# Side-chain changes in a minibinder against a DUF1330 protein

A mostly helical protein surface that mixes hydrophobic side chains with serines and charges of both signs sets a binder a difficult problem. Covering the hydrophobic groups releases water, but a polar group buried along with them loses its own water and needs a new partner. The target here, a DUF1330 domain-containing protein from Halopseudomonas, offered such a surface to a 93-residue minibinder.

Target sequence: MPSLDSSASQIKTLSDKVPADAAIQMLNLLRFNAHGEYPSGTDAHPCSGRDAYARYLRAVADSMAAVGAHIRLQSRVLHTLIAPQGEQWDEVLVFEFPSLAAFLSLLEDEQYKEAAVHRTAALMDSRLVCTTEA

Starting binder: QIKLEDLKKLRRYLKRQAKKNPSKRIDYIAFDYFYDDVKRKLKKSGDKDKDSVSFSDFSKADVEYYEEEYSRFTEGGKEFDADESASSFFSSQ

In silico complex, binder last:
């Protein structure tokens, strides 16, 4: 099943699982659409899904910086070696946040919320996993 | 069904609780995401008169989340802001 958006119940659960003062890494697995799938009636120029995601990253760059987030890893996937049949990924992207509070501040940011149109246009599937140093 | 009117009241309540008690900030943020999701579903419907969405449009976990927050809201109702919406809600209890 494709999974593109956080749910309220998962966001609520996050605060129960994450230490208050720990830096966290938000690991993204991304599968891009071949073409950006913007809503009907949008005059967006045609682009690939990967290019639409680049638009998303540019649109959120100031919001990410404002909360102290930075890219820890951004890598093109060459092969998904172990996964359920049919599961494929195109990119791994890891953001590091100084704390859960920093991540929550991003979720409240209006510019971040408005950029979602680009992310939705870009992605066929995704995973978002919250981690911290072992 | 999940009614937009109930969501607006609950969102306001949770925002006020988050201002009073920083530990409640996450409750407001999670609910604000839920509220935005309902608004998107209503917008996609194209029916400007529609004011509710089906529980079937959400996961069981998100429905349980909403019902639990709504229950807490009704139990804490007298602390609700002096907004006329809140006063009207209490009067109907």
């Amino acid at each position: 099943m494709p999974s593109l958006d956080s749910s309220a119940s998962q966001i609520k659960t996050l605060s129960d699982k994450v230490p208050a003062d720990a830096a966290i890494q938000m690991l993204n697995l991304l599968r891009f659409n071949a073409h950006g799938e913007y809503p009907s009636g949008t005059d967006a120029h045609p682009c690939s899904g990967r290019d639409a995601y680049a638009r998303y990253l540019r649109a959120v760059a100031d919001s990410m910086a404002a909360v102290g987030a930075h890219i820890r890893l951004q890598s093109r996937v060459l092969h998904t070696l172990i996964a359920p049949q049919g599961e494929q990924w195109d990119e791994v992207l890891v953001f590091e946040f100084p704390s859960l509070a920093a991540f929550l501040s991003l979720l409240e940011d209006e510019q971040y919320k408005e950029a979602a149109v680009h992310r939705t246009a870009a992605l066929m599937d995704s995973r978002l996993v919250c981690t911290t140093e072992a | 069904q999940i009614k937009l009117e109930d969501l607006k009241k609950l969102r306001r309540y949770l925002k006020r609780q988050a201002k009073k008690n920083p530990s409640k900030r996450i409750d407001y943020i999670a609910f604000d995401y839920f509220y935005d999701d309902v608004k998107r579903k209503l917008k996609k419907s194209g029916d400007k008169d529609k004011d509710s969405v089906s529980f079937s449009d959400f996961s069981k976990a998100d429905v349980e989340y909403y019902e639990e927050e709504y229950s807490r809201f009704t139990e804490g109702g007298k602390e609700f802001d002096a907004d006329e919406s809140a006063s009207s809600f209490f009067s109907s209890q």

Every structure and outcome below was computed, and none was tested by experiment. A script chose the changes, and each mutant was compared with the baseline, meaning the best design up to that point. Changed residues always belong to the binder. At the outset, the binder could not be placed reliably on the target.

Mutant 1. R25->V + Y33->W, both in the binder's second helix, was predicted to be harmful. The pair removed a positive charge and enlarged an aromatic ring. Neither version had a dependable placement, so no contact could explain the decline.

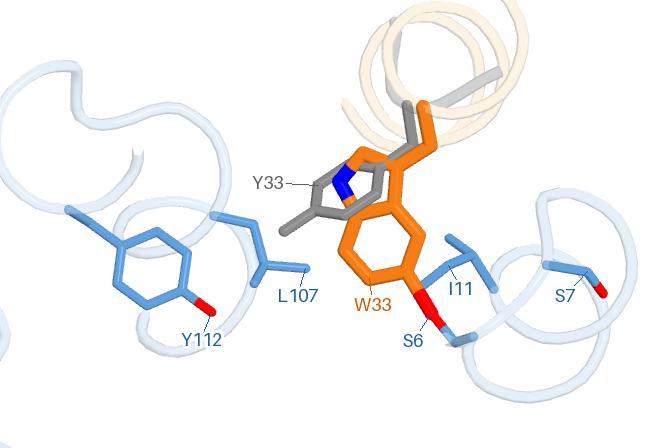
Y33->W with target S6, S7, I11, L107 and Y112; in the close-ups, old side chains are gray, new ones orange and target residues blue. The close-ups each come from a single predicted structure, whose polar contacts are dashed; a bond that most other predictions lack is treated as absent in the text.

Mutant 2. With I26->M + F34->Y, in the same helix, the modelled interaction got weaker. Methionine is more flexible than isoleucine, and tyrosine adds a hydroxyl to the ring, but the binder's position remained too uncertain to judge either.

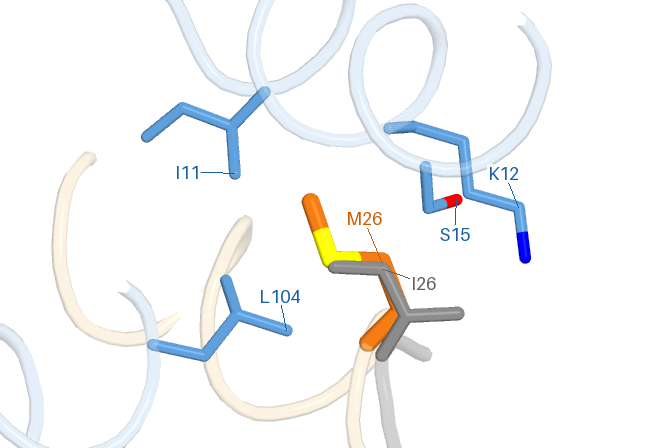
I26->M with target I11, K12, S15 and L104.

Mutant 3. The predicted effect of Y33->D + F34->Y was negative. Both neighbours became more polar, and position 33 gained a negative charge. With the binding mode still unresolved, the cause was unclear.

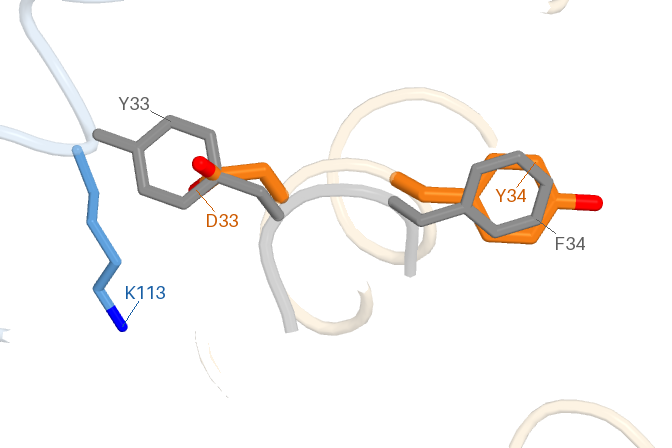
Y33->D + F34->Y with target K113, the old binder laid onto the new pose.

Mutant 4. Y28->N + D32->W left the prediction about where it was. In effect, an aromatic ring moved one turn along the second helix and an acid disappeared. The binder still had no settled placement, and the baseline was kept.

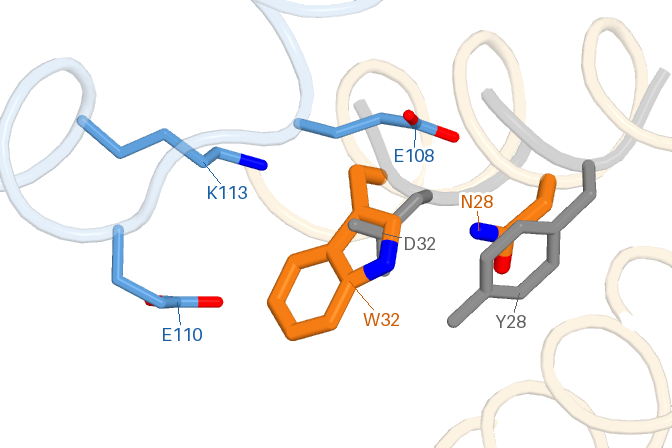
Y28->N + D32->W with target E108, E110 and K113.

Mutant 5. In the third helix, A61->E + R72->K was predicted to be harmless, though no help. Adding an acid and exchanging one basic side chain for another did not define a binding mode, and the pair was set aside.

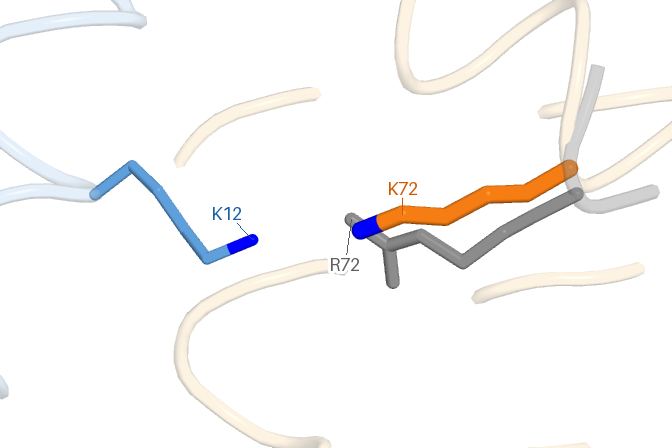
R72->K with target K12.

Mutant 6. Y33->F + Y65->P made little predicted difference. Position 33 lost its hydroxyl, and position 65, in the third helix, received a proline, which usually strains a helix. Since the placement stayed uncertain, this was weak evidence that proline was tolerated, and neither change was kept.

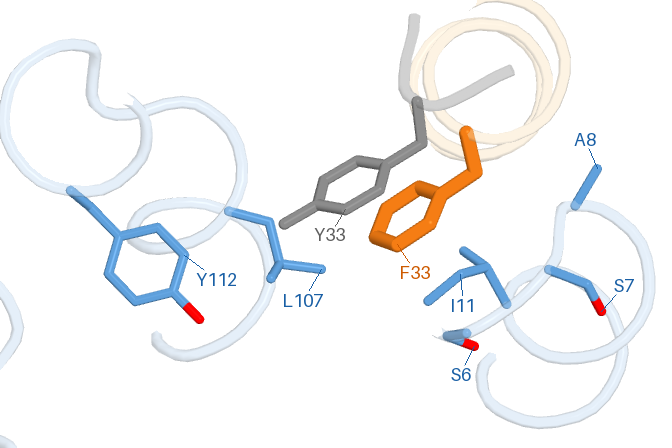
Y33->F with target S6, S7, A8, I11, L107 and Y112.

Mutant 7. I29->V + Y65->F made the modelled interaction stronger. The binder now took up a defined position, with V29 against the target's L104, L107 and E108, and F65 against its A8, S9 and K12. Each change was a small subtraction, of a methyl group or a hydroxyl, which may have let the two helices sit more closely on the target. The credit could not be divided, and both changes entered the baseline.

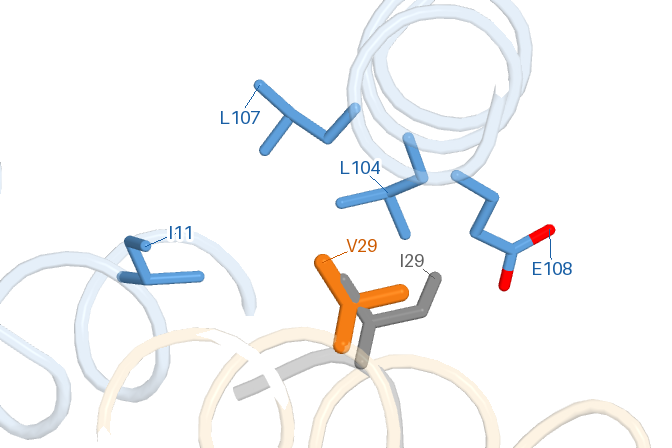
I29->V with target I11, L104, L107 and E108.

Mutant 8. Y28->W + E69->V was predicted to be harmful. Tryptophan lay more fully against the target's E108 than tyrosine had, but valine at 69, in the third helix, gave up a marginal contact with target K12. The binder's R25 also lost its hydrogen bond to the backbone of target A101. The extra ring surface apparently did not repay these losses, and the baseline stood.

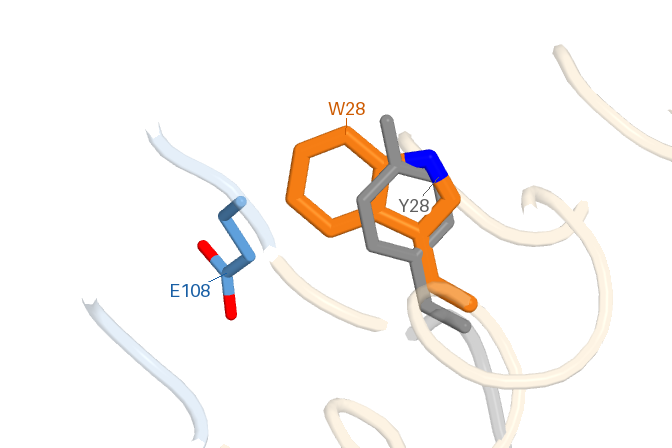
Y28->W with target E108.

Mutant 9. For R25->V + V29->W, the predicted effect was strongly negative. The binder no longer had a reliable placement. R25 had rested on the target's L104, hydrogen-bonded to S105 and the A101 backbone, and formed a salt bridge with E108. Valine could supply none of those polar bonds, while tryptophan was probably too large for V29's place beside target L104 and L107. Either problem might have been enough.

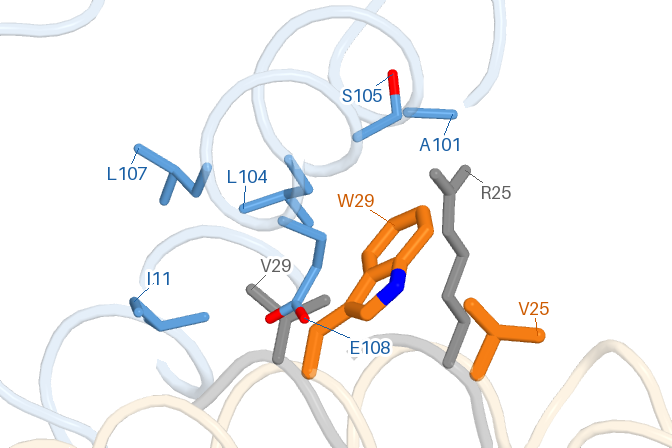
R25->V + V29->W with target I11, A101, L104, S105, L107 and E108.

Mutant 10. L10->I + Y33->V was predicted to be helpful. Position 10, in the first helix, had no lasting contact with the target in either form. Y33 had spread across target S6, I11 and L107, whereas V33 touched S7, and the binder's R40 gained a salt bridge with target D5. Removing the ring may have let this end of the second helix settle nearer the target's N-terminal loop, although an indirect effect of I10 could not be excluded. Both changes were carried forward.

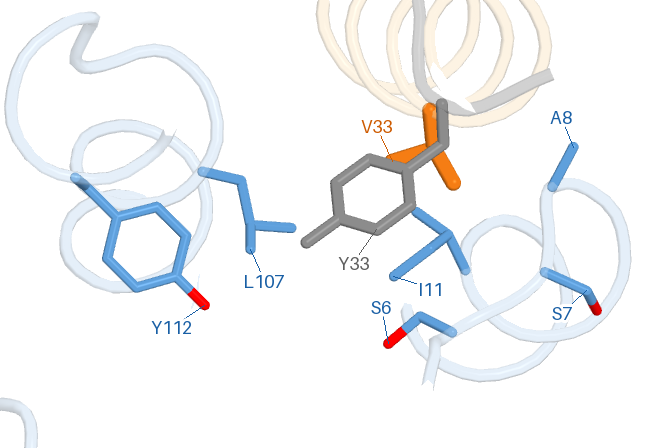
Y33->V with target S6, S7, A8, I11, L107 and Y112.

Mutant 11. The modelled interaction got stronger with R25->H + F65->I. Histidine kept the contact with target L104 and replaced arginine's salt bridge to E108 with a hydrogen bond, giving up the bonds to A101 and S105. I65 touched target S9 as well as the A8 and K12 that F65 had covered. Nearby, the binder's V33 gained target A8 and I11, while its A30 and F34 lost A8. A better overall fit seemed to outweigh the lost polar bonds, and this mutant became the baseline.

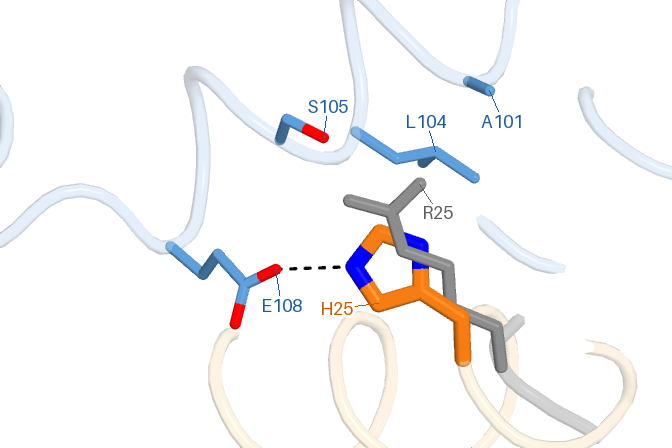
R25->H with target A101, L104, S105 and E108.

Mutant 12. Y28->L + R40->K weakened the modelled interaction sharply. Leucine still lay against target E108, and lysine kept the salt bridge with D5, though without arginine's close packing. More happened elsewhere: the binder's D32 moved up against E108, bringing like charges together, H25 lost its hydrogen bond to E108, and D36 lost its salt bridge with target K113. This disturbed charge network was a likely cause, and the pair was dropped.

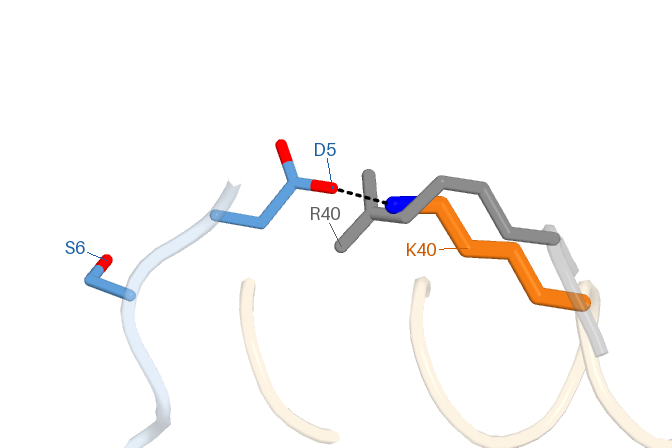
R40->K with target D5 and S6.

Mutant 13. Y28->R + E69->Y was predicted to be very harmful. Arginine kept the contact with target E108 and added a salt bridge, while Y69 only grazed target K12, as the glutamate had. The contacts did not explain the loss, but they showed that a new salt bridge need not improve a design.

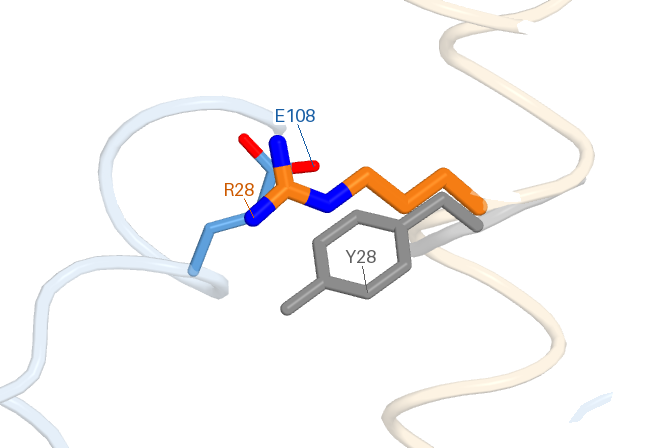
Y28->R with target E108.

Mutant 14. The predicted effect of Y13->F + E64->A was neutral. These positions, in the first and third helices, made no sustained contact with the target before or after, which fitted the outcome. The baseline was retained.

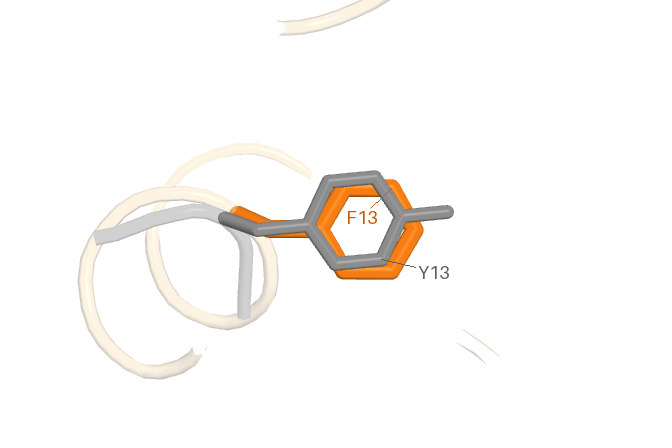
Y13->F, with no target residue near enough to be drawn.

Mutant 15. With V29->L + V33->Y, the modelled interaction got much weaker. L29 kept target L104 but traded L107 for E108. Y33 added target S6 and L107 to valine's S7, A8 and I11, and the binder's A30 regained A8. However, H25 came away from target L104, and D36 lost its salt bridge with K113. The larger side chains probably shifted the helix, gaining local contact at the expense of its neighbours. Both valines stayed.

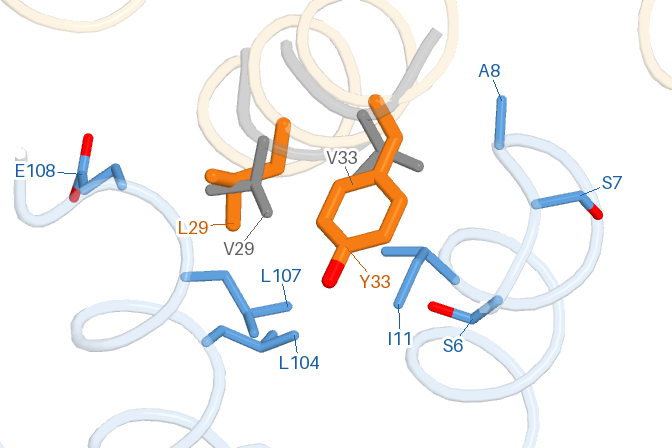
V29->L + V33->Y with target S6, S7, A8, I11, L104, L107 and E108.

Mutant 16. V33->T + I65->M had a negative predicted effect. Threonine, shaped much like valine, touched the same target S7, A8 and I11, but brought a hydroxyl into partly hydrophobic surroundings with no hydrogen bond to the target. Methionine lost target S9 and only brushed A8 and K12. Either the unpaired hydroxyl or the looser fit could have been responsible, and neither change was adopted.

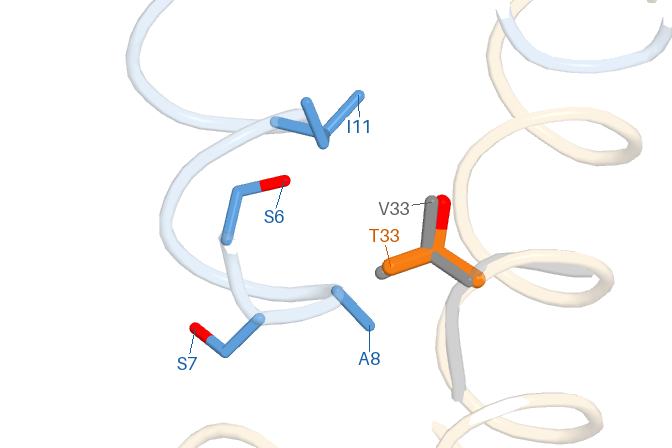
V33->T with target S6, S7, A8 and I11.

Mutant 17. I26->T + A86->K was predicted to be helpful. I26 had touched the target's I11, S15 and L104; threonine kept only S15, but formed a hydrogen bond with it. Target A8 also exchanged its contact with the binder's V33 for one with A30. Position 86, in the fourth helix, stayed off the interface. The new hydrogen bond was the more evident explanation, since this hydroxyl, unlike that of T33, had a target partner. K86 was not tested separately, and both changes joined the baseline.

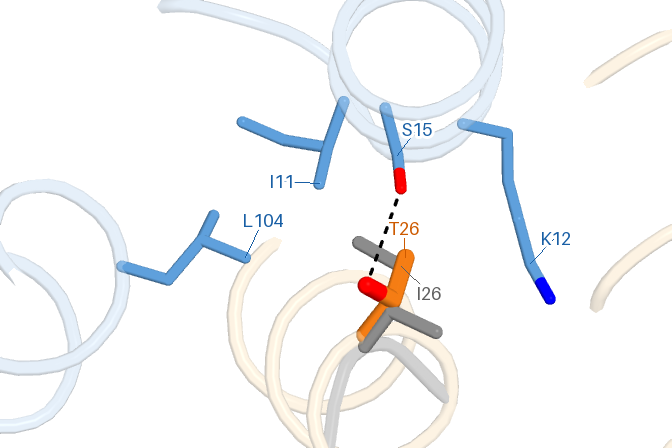
I26->T with target I11, K12, S15 and L104.

Mutant 18. Y28->L + D32->S made the modelled interaction weaker. Leucine again stayed against target E108, while serine exchanged aspartate's salt bridge with K113 for a hydrogen bond to E108. The binder's R11 gained a salt bridge with E108, and V33 regained target A8. Yet H25 lost its bond to E108 and D36 its bridge to K113, as in mutant 12. That shared pattern suggested that Y28 helped to hold this polar network in place, though L28 was never tried alone. The baseline stood.

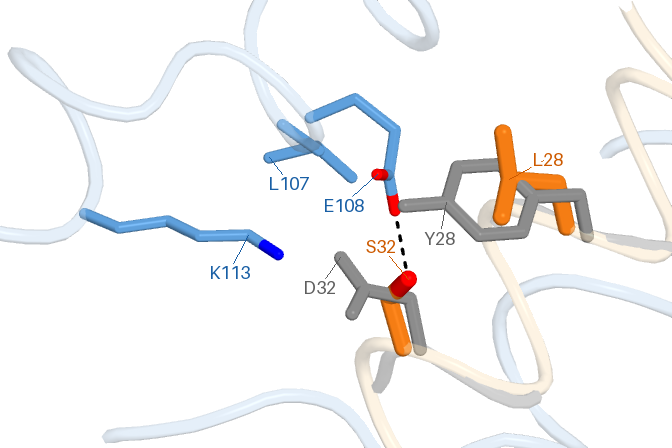
Y28->L + D32->S with target L107, E108 and K113.

The best design was mutant 17, which carried L10->I + R25->H + I26->T + I29->V + Y33->V + Y65->I + A86->K relative to the start. Its predicted interaction was far stronger than that of the starting binder, and its interface was modelled with confidence.

Final binder: QIKLEDLKKIRRYLKRQAKKNPSKHTDYVAFDVFYDDVKRKLKKSGDKDKDSVSFSDFSKADVEIYEEEYSRFTEGGKEFDADESKSSFFSSQ

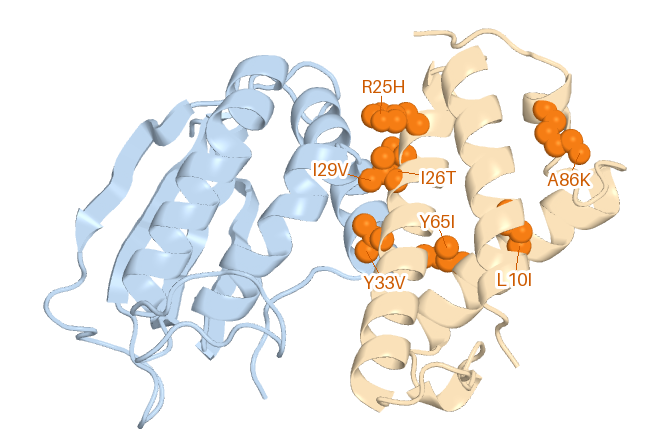
The final complex, with the target pale blue, the binder pale orange and side chains that differ from the start as orange spheres.

For this target, the predictions favored a compact, nonpolar centre on the binder's second helix: V29 against target L104 and L107, A30 against A8, I11 and K12, and V33 against S7 and I11. The third helix supported it, with a branched hydrophobic I65 on target A8 and S9, and D62 hydrogen-bonded to S9.

Around that centre, they favored polar side chains with matching partners. The binder's H25 lay on target L104 and S105 while bonding to E108, T26 bonded to S15, and Y28 rested against E108. Acids at binder position 27 and at positions 32 and 36 met target K12 and K113, respectively. The binder's R40 paired with target D5, and its R11 with E110, although R11 also came close to the like charge of K113.

The predictions argued against bulky side chains at 29 and 33, an unpaired hydroxyl at 33, methionine at 65, replacing Y28, and changes that crowded an acid against target E108 or broke the bridges to K113. Because every change came with a partner, these preferences remained inferences. Across the mutants, the fit of the whole interface was a better guide than the contacts gained by any one side chain.